# Variants of a minibinder against the replication protein A 14 kDa subunit

The target is the replication protein A 14 kDa subunit.

Target sequence: MGDVHEGPRPRIATSHLAQHLGKPVCFVGRLEKIHPSGKLFILSDGEGKNTTVELSEPLDEELSGVIEVVGRVTNQATIMCMSYVQFREDKSAFDLALYNEALKIIHEFPEYFPFGVIRND

Starting binder sequence: SRPRISIAEARSIVRRRFPSPRLAAVRRFFLRSLSDLARIVRAAGGDEDDEERAQPFIHSLLRLAARLKRQASEPGGEEVATRLFSLLLRA

Co-folded model of the target and the binder:
């Protein structure tokens, strides 16, 4: 993978897509369906809202469970996938609802979450 | 109205709430957030109005911490909480 765009990839929920058109993002959701072409799949976030993920090549493996997608938001508010990772959930489920609650705080108070400084007290 | 909580008190609550090394990522997320808040409040002048404006964030953050403490008390809950907040810190 070429490093053409080295910038922040904010973690977002479906409700934040409209504010990130054309920008790289990181999205986490539960797989709902895969289009028969294999070039689209639908993820639901921790609030149950669906986001469409687009692939340049058809999916060549089985997908299930919770998927983390790094990609660029399209003008149609879908995500053009750059890479994805399936979360391991064999022992305990990933708590998407709690994840989305943390995201809500981060997005409600962006001035208080500049993650570039480590504080040790 | 809600009781006023200073940034220093919020940091103390977080440290007492998550003492386990197995919850280090959870503790680090909350302490980083409060350290960033302290920096912003200080840059703005650090007066009573600046601290009052920060109260909704502090209360929201501590409410999330309380939910996480309950989650971490359930079987397998510390692993789930740690995995979630390790993910958030990577961003």

All structures and changes in binding described here are computed predictions, and none has been checked by measurement.

## 1. S60I

S60I, in helix 3, is expected to give a weaker binder than the starting design, which remains the current lead. The binder's Ser60 rests against target Ile105. The variant cannot be placed reliably on the target, so its contacts are unknown, but the bulkier, branched isoleucine may not fit where serine does.

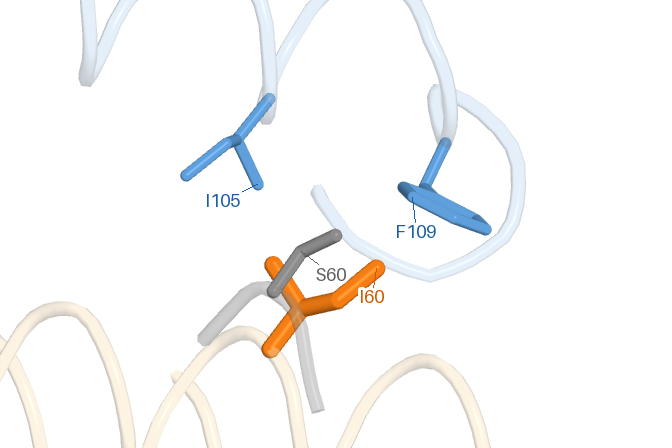
S60I near target Ile105 and Phe109, with the old side chain in gray, the new one in orange and target residues in blue. Here and below, any dashes link polar atoms that lie close in one sampled model; the discussion ignores those that don't recur across predictions.

## 2. R53M

With R53M, also in helix 3, predicted binding is about the same, and the edit is not kept. The binder's Arg53 has no consistent partner on the target, and methionine only grazes target Tyr112. Neither side chain appears to contribute much directly to the interface.

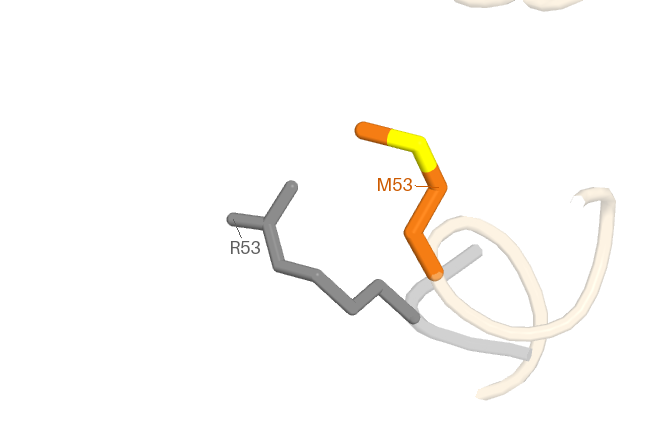
R53M, with no target residue near enough to be drawn.

## 3. A91Q

The A91Q variant is expected to be a stronger binder and becomes the current lead. At the binder's C terminus, Ala91 lies against target Arg11, whereas glutamine makes only light contact with target Arg9 and Val117. Elsewhere, the binder's Arg83 gains a hydrogen bond to the backbone of target Ser92, so the benefit may be partly indirect.

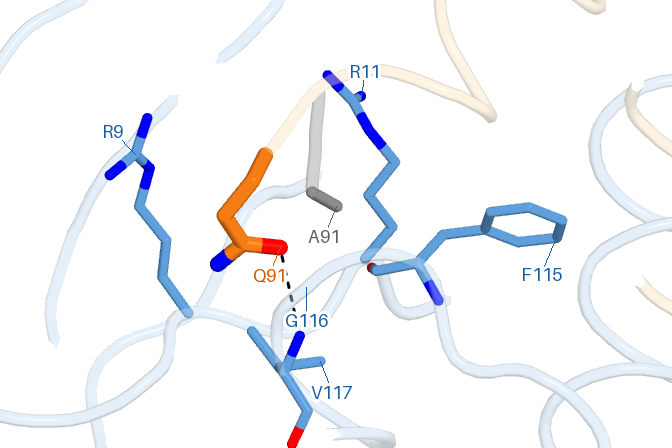
A91Q with target Arg9, Arg11, Phe115, Gly116 and Val117.

## 4. L87W

A weaker binder is expected from L87W, in helix 4, and leucine is retained. The binder's Leu87 nestles among target Arg11, Phe87, Phe94 and Tyr99. Tryptophan keeps the phenylalanine contacts and has a backbone hydrogen bond to Arg11, but its packing shifts from Arg11 and Tyr99 to target Glu68. The binder's Asp36 also loses contact with target Pro114. The large indole probably fits this aromatic patch less well and may shift the binder.

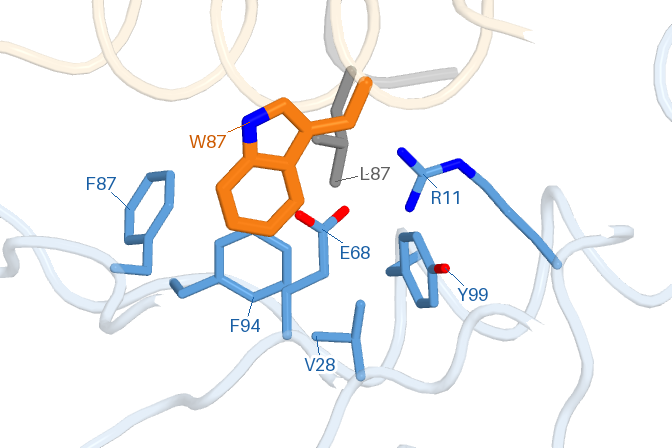
L87W among target Arg11, Val28, Glu68, Phe87, Phe94 and Tyr99.

## 5. L88Y

L88Y, at the next position in helix 4, is expected to make a much weaker binder and is discarded. The binder's Leu88 sits against Tyr99 on a target helix. No dependable model of the complex emerges with tyrosine, so the cause is uncertain. A rigid ring with a polar hydroxyl may be hard to accommodate in a space suited to leucine.

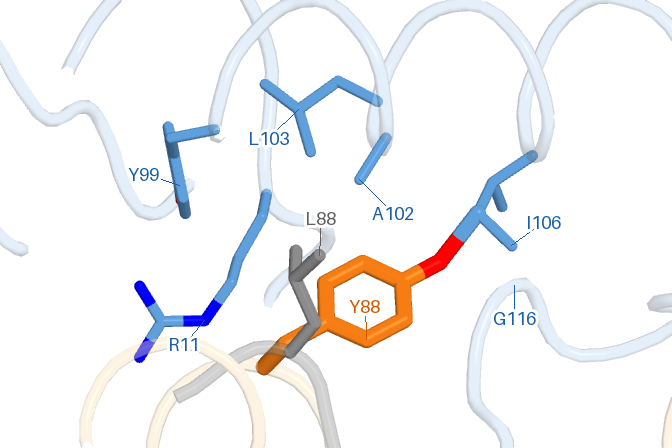
L88Y with target residues including Tyr99, Ala102, Leu103 and Ile106.

## 6. S33A

The helix 2 edit S33A is expected to yield a stronger binder and is carried forward. In the current lead, Ser33 only brushes target Phe113 and Phe115, while alanine settles against Phe113. Removing the hydroxyl leaves a small, nonpolar side chain, which plausibly suits an aromatic surface that offers serine no good hydrogen-bond partner.

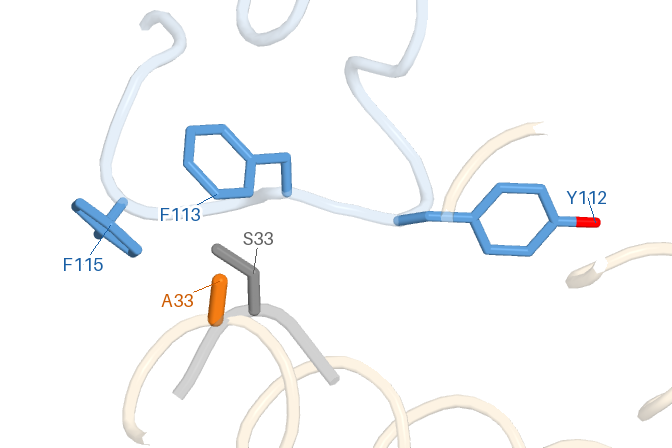
S33A beside target Tyr112, Phe113 and Phe115.

## 7. F29L

The variant carrying F29L is expected to be a much weaker binder, so phenylalanine stays. The binder's Phe29, a turn from Ala33 in helix 2, meets the rings of target Phe113 and Phe115. With leucine, the binding arrangement is too uncertain to describe. Because leucine is also hydrophobic, the result suggests that the reach and flat shape of the ring matter here.

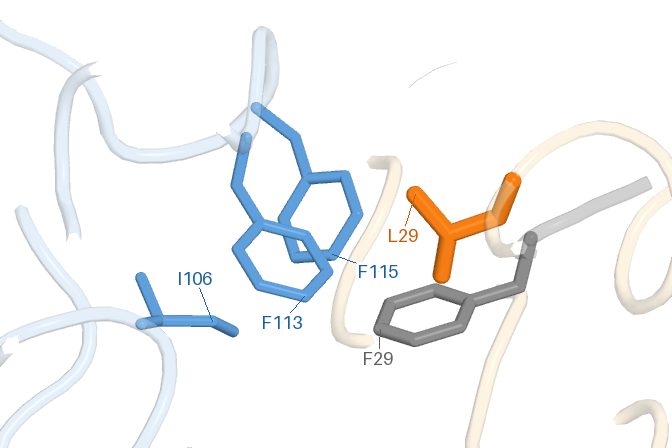
F29L with target Ile106, Phe113 and Phe115.

## 8. R67Y

R67Y, in helix 3, is expected to produce a weaker binder and is set aside. The binder's Arg67 lies along target Glu101 and forms a salt bridge with it. Tyrosine contacts target Leu98 instead, and this nonpolar contact apparently does not compensate for the lost charge pair.

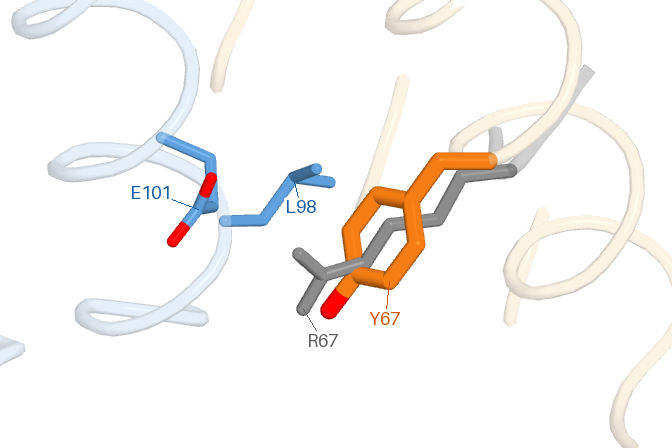
R67Y near target Leu98 and Glu101.

## 9. R83Q

For R83Q, in helix 4, the expectation is a weaker binder, and the current lead is unchanged. The binder's Arg83 hydrogen-bonds to the backbone of Arg88 and Ser92 in a target loop, while the shorter glutamine only skims Ser92. The binder's Leu87 also loses contact with target Phe87, although its Asp36 and Ile40 gain contacts with target Tyr112 and Glu111, respectively. Arginine's length and hydrogen-bond donors seem to help it span the loop.

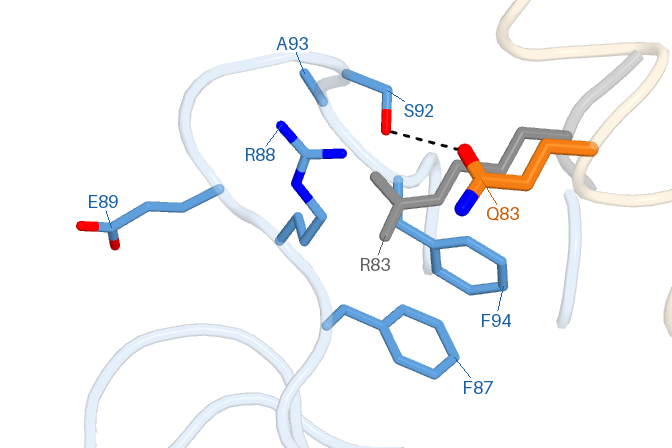
R83Q alongside target Phe87, Arg88, Glu89, Ser92, Ala93 and Phe94.

## 10. R53L

A much weaker binder is expected from R53L, which is not kept. In the current lead, Arg53 makes marginal contact with target Tyr112, and leucine has no lasting target contact. The binder's Pro56 parts from target Phe109, while its Asp36 and Ile40 again pick up target Tyr112 and Glu111. These changes do not readily explain so large an effect. Loss of charge alone is an unlikely cause, since methionine is tolerated here in variant 2.

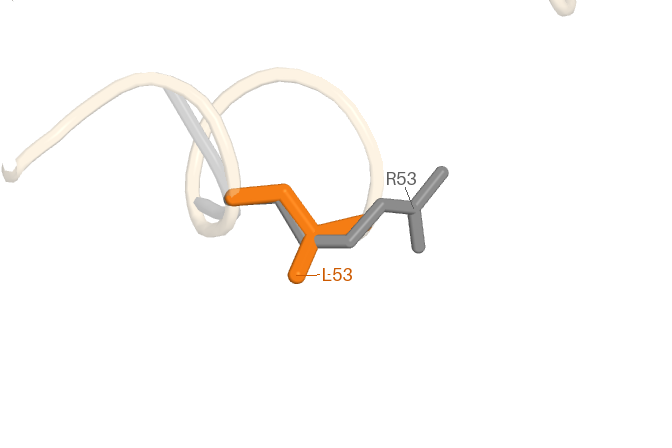
R53L, with the previous binder superimposed on the new pose and no target residue near enough to be drawn.

## 11. D36N

With D36N, in helix 2, the design is expected to be a stronger binder, and it becomes the current lead. The binder's Asp36 lies against target Pro114. Asparagine contacts target Tyr112 and hydrogen-bonds to its backbone, and the binder's Ile40 gains contact with target Glu111. Unlike a carboxylate, the amide can donate a hydrogen bond, which may explain the gain. Removing a negative charge near Glu111 could also help.

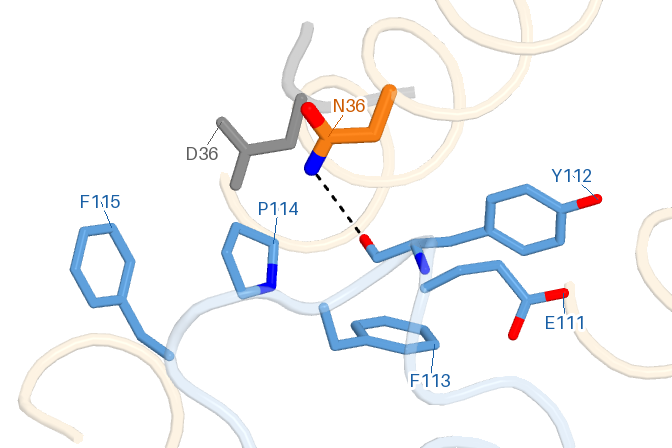
D36N beside the target segment from Glu111 to Phe115.

## 12. L61M

L61M, in helix 3, is expected to give a comparable binder and is not carried forward. The binder's Leu61 just reaches target Ile105 and Phe113, and methionine fits more closely against both. However, the binder's Arg90 now lies near the like-charged target Arg11, and this repulsion may offset the closer packing.

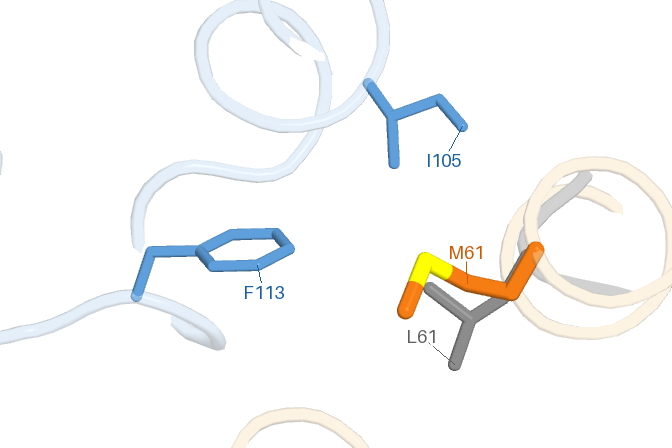
L61M with target Ile105 and Phe113.

## 13. Q71R

Q71R, further along helix 3, is expected to make a stronger binder and joins the current lead. The binder's Gln71 has only faint contact with target Asp95 and Leu98. Arginine forms a salt bridge with Asp95 and leans on Leu98, while the binder's Asn36 adds contact with target Pro114. The charge pair is a plausible contributor in this sequence background.

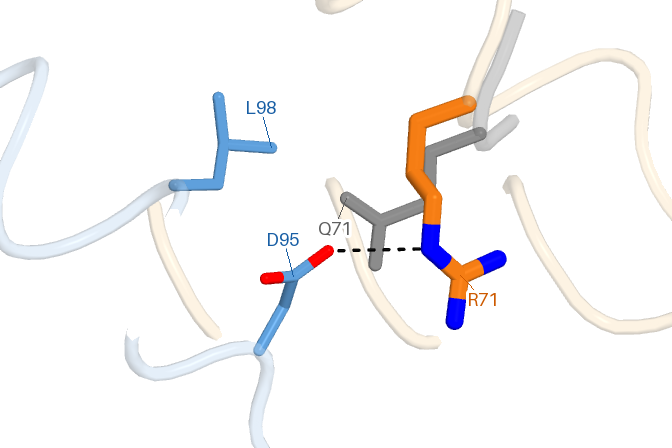
Q71R near target Asp95 and Leu98.

## 14. L84V

A stronger binder is expected from L84V, in helix 4, and the edit is kept. The binder's Leu84 contacts target Phe94, Leu98 and Tyr99; valine retains these partners and adds Asp95. Nearby, binder residues Leu68, Val80 and Arg83 gain contacts with target Leu98, Asp95 and Phe94, respectively, though the binder's Arg71 no longer rests on Leu98. The shorter side chain may let the surrounding helices sit closer to the target.

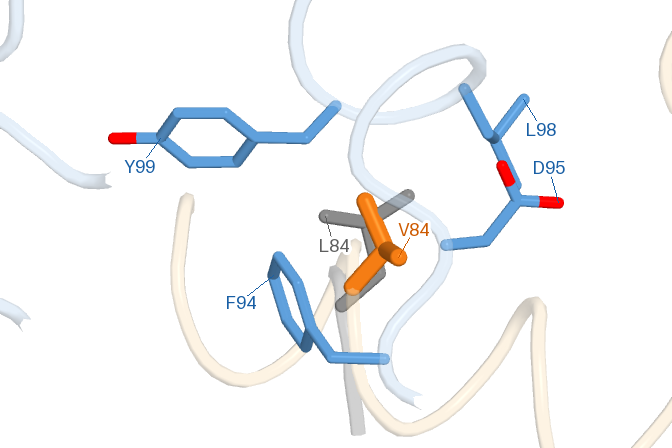
L84V among target Phe94, Asp95, Leu98 and Tyr99.

## 15. R71Q

R71Q, which reverses the edit of variant 13, is expected to give a binder of similar strength, so the current lead keeps Arg71. The salt bridge with target Asp95 gives way to glancing contact with target Asp95 and Leu98. One interpretation is that the bridge matters less once Val84 and the packing around it are in place.

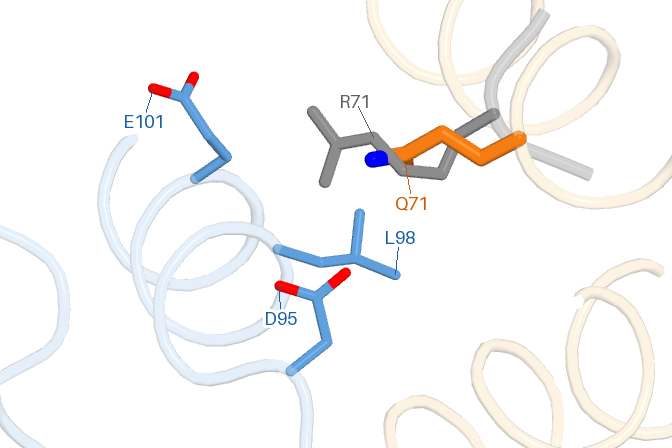
R71Q with target Asp95, Leu98 and Glu101.

## 16. D50V

Predicted binding is essentially unchanged by D50V, in helix 3, and the edit is not adopted. Neither aspartate nor valine makes persistent contact with the target, which probably explains why such different side chains perform alike.

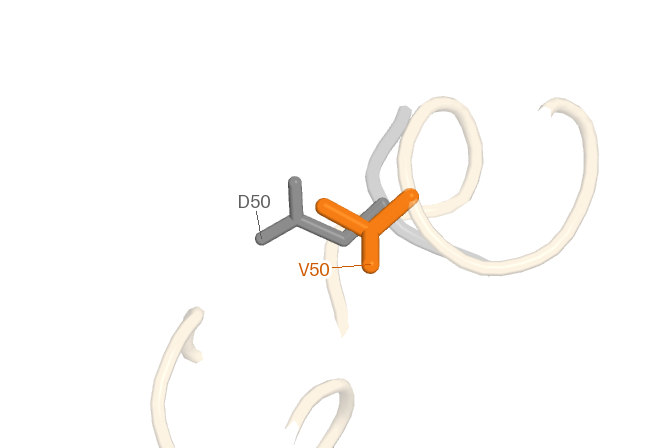
D50V, with no target residue close enough to show.

## 17. P21K

The P21K variant is expected to be neither a stronger nor a weaker binder, and proline stays. This binder loop position does not consistently engage the target with either residue, so the added charge and flexibility appear to matter little.

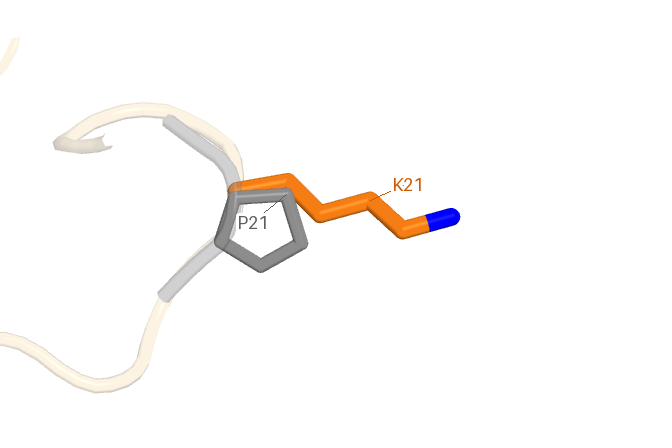
P21K, with no target residue within drawing range.

## The best design

The best design overall carries S33A/D36N/Q71R/L84V/A91Q. It is expected to be a much stronger binder than the starting design, and its interface is modelled with confidence.

Final binder sequence: SRPRISIAEARSIVRRRFPSPRLAAVRRFFLRALSNLARIVRAAGGDEDDEERAQPFIHSLLRLAARLKRRASEPGGEEVATRVFSLLLRQ

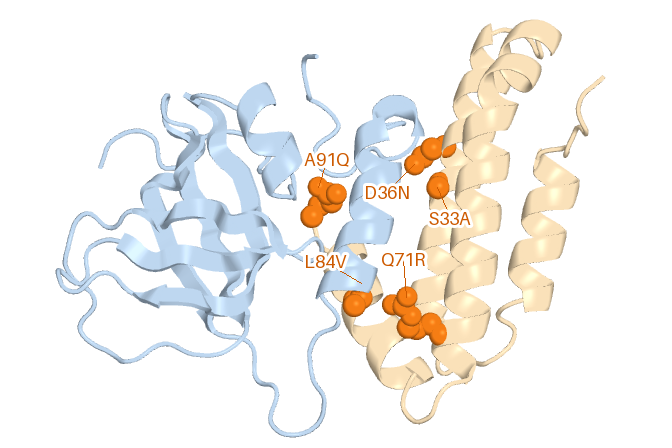
The whole final complex, with the target in pale blue, the binder in pale orange and side chains that differ from the start as orange spheres.

## What the predictions favor

The predictions favor close nonpolar packing along the target from Phe94 to Phe115. In binder helix 2, this means an aromatic ring at position 29 and a small nonpolar residue at 33, both against target Phe113, with Leu37 and Ile40 against target Tyr112. In helix 3, Pro56, Phe57, Leu64 and Leu68 cover a strip that includes target Leu98, Ala102, Ile105 and Phe109, although these binder positions are not varied. In helix 4, valine at 84 and leucines at 87 and 88 suit the surface around target Tyr99.

Polar side chains are favored where they have a definite partner. The binder's Asn36 and Arg83 hydrogen-bond to the target backbone, and its Arg67 pairs with target Glu101. The binder's Arg71 pairs with target Asp95 but appears dispensable alongside Val84. Glutamine is preferred to alanine at binder position 91, where it lies against target Phe115 in the best design.

The predictions disfavor the bulkier residues tried at binder positions 60, 87 and 88, loss of the ring at 29, and the replacements tried for arginine at 67 and 83. Leucine at 53 is also best avoided, although the contacts do not show why.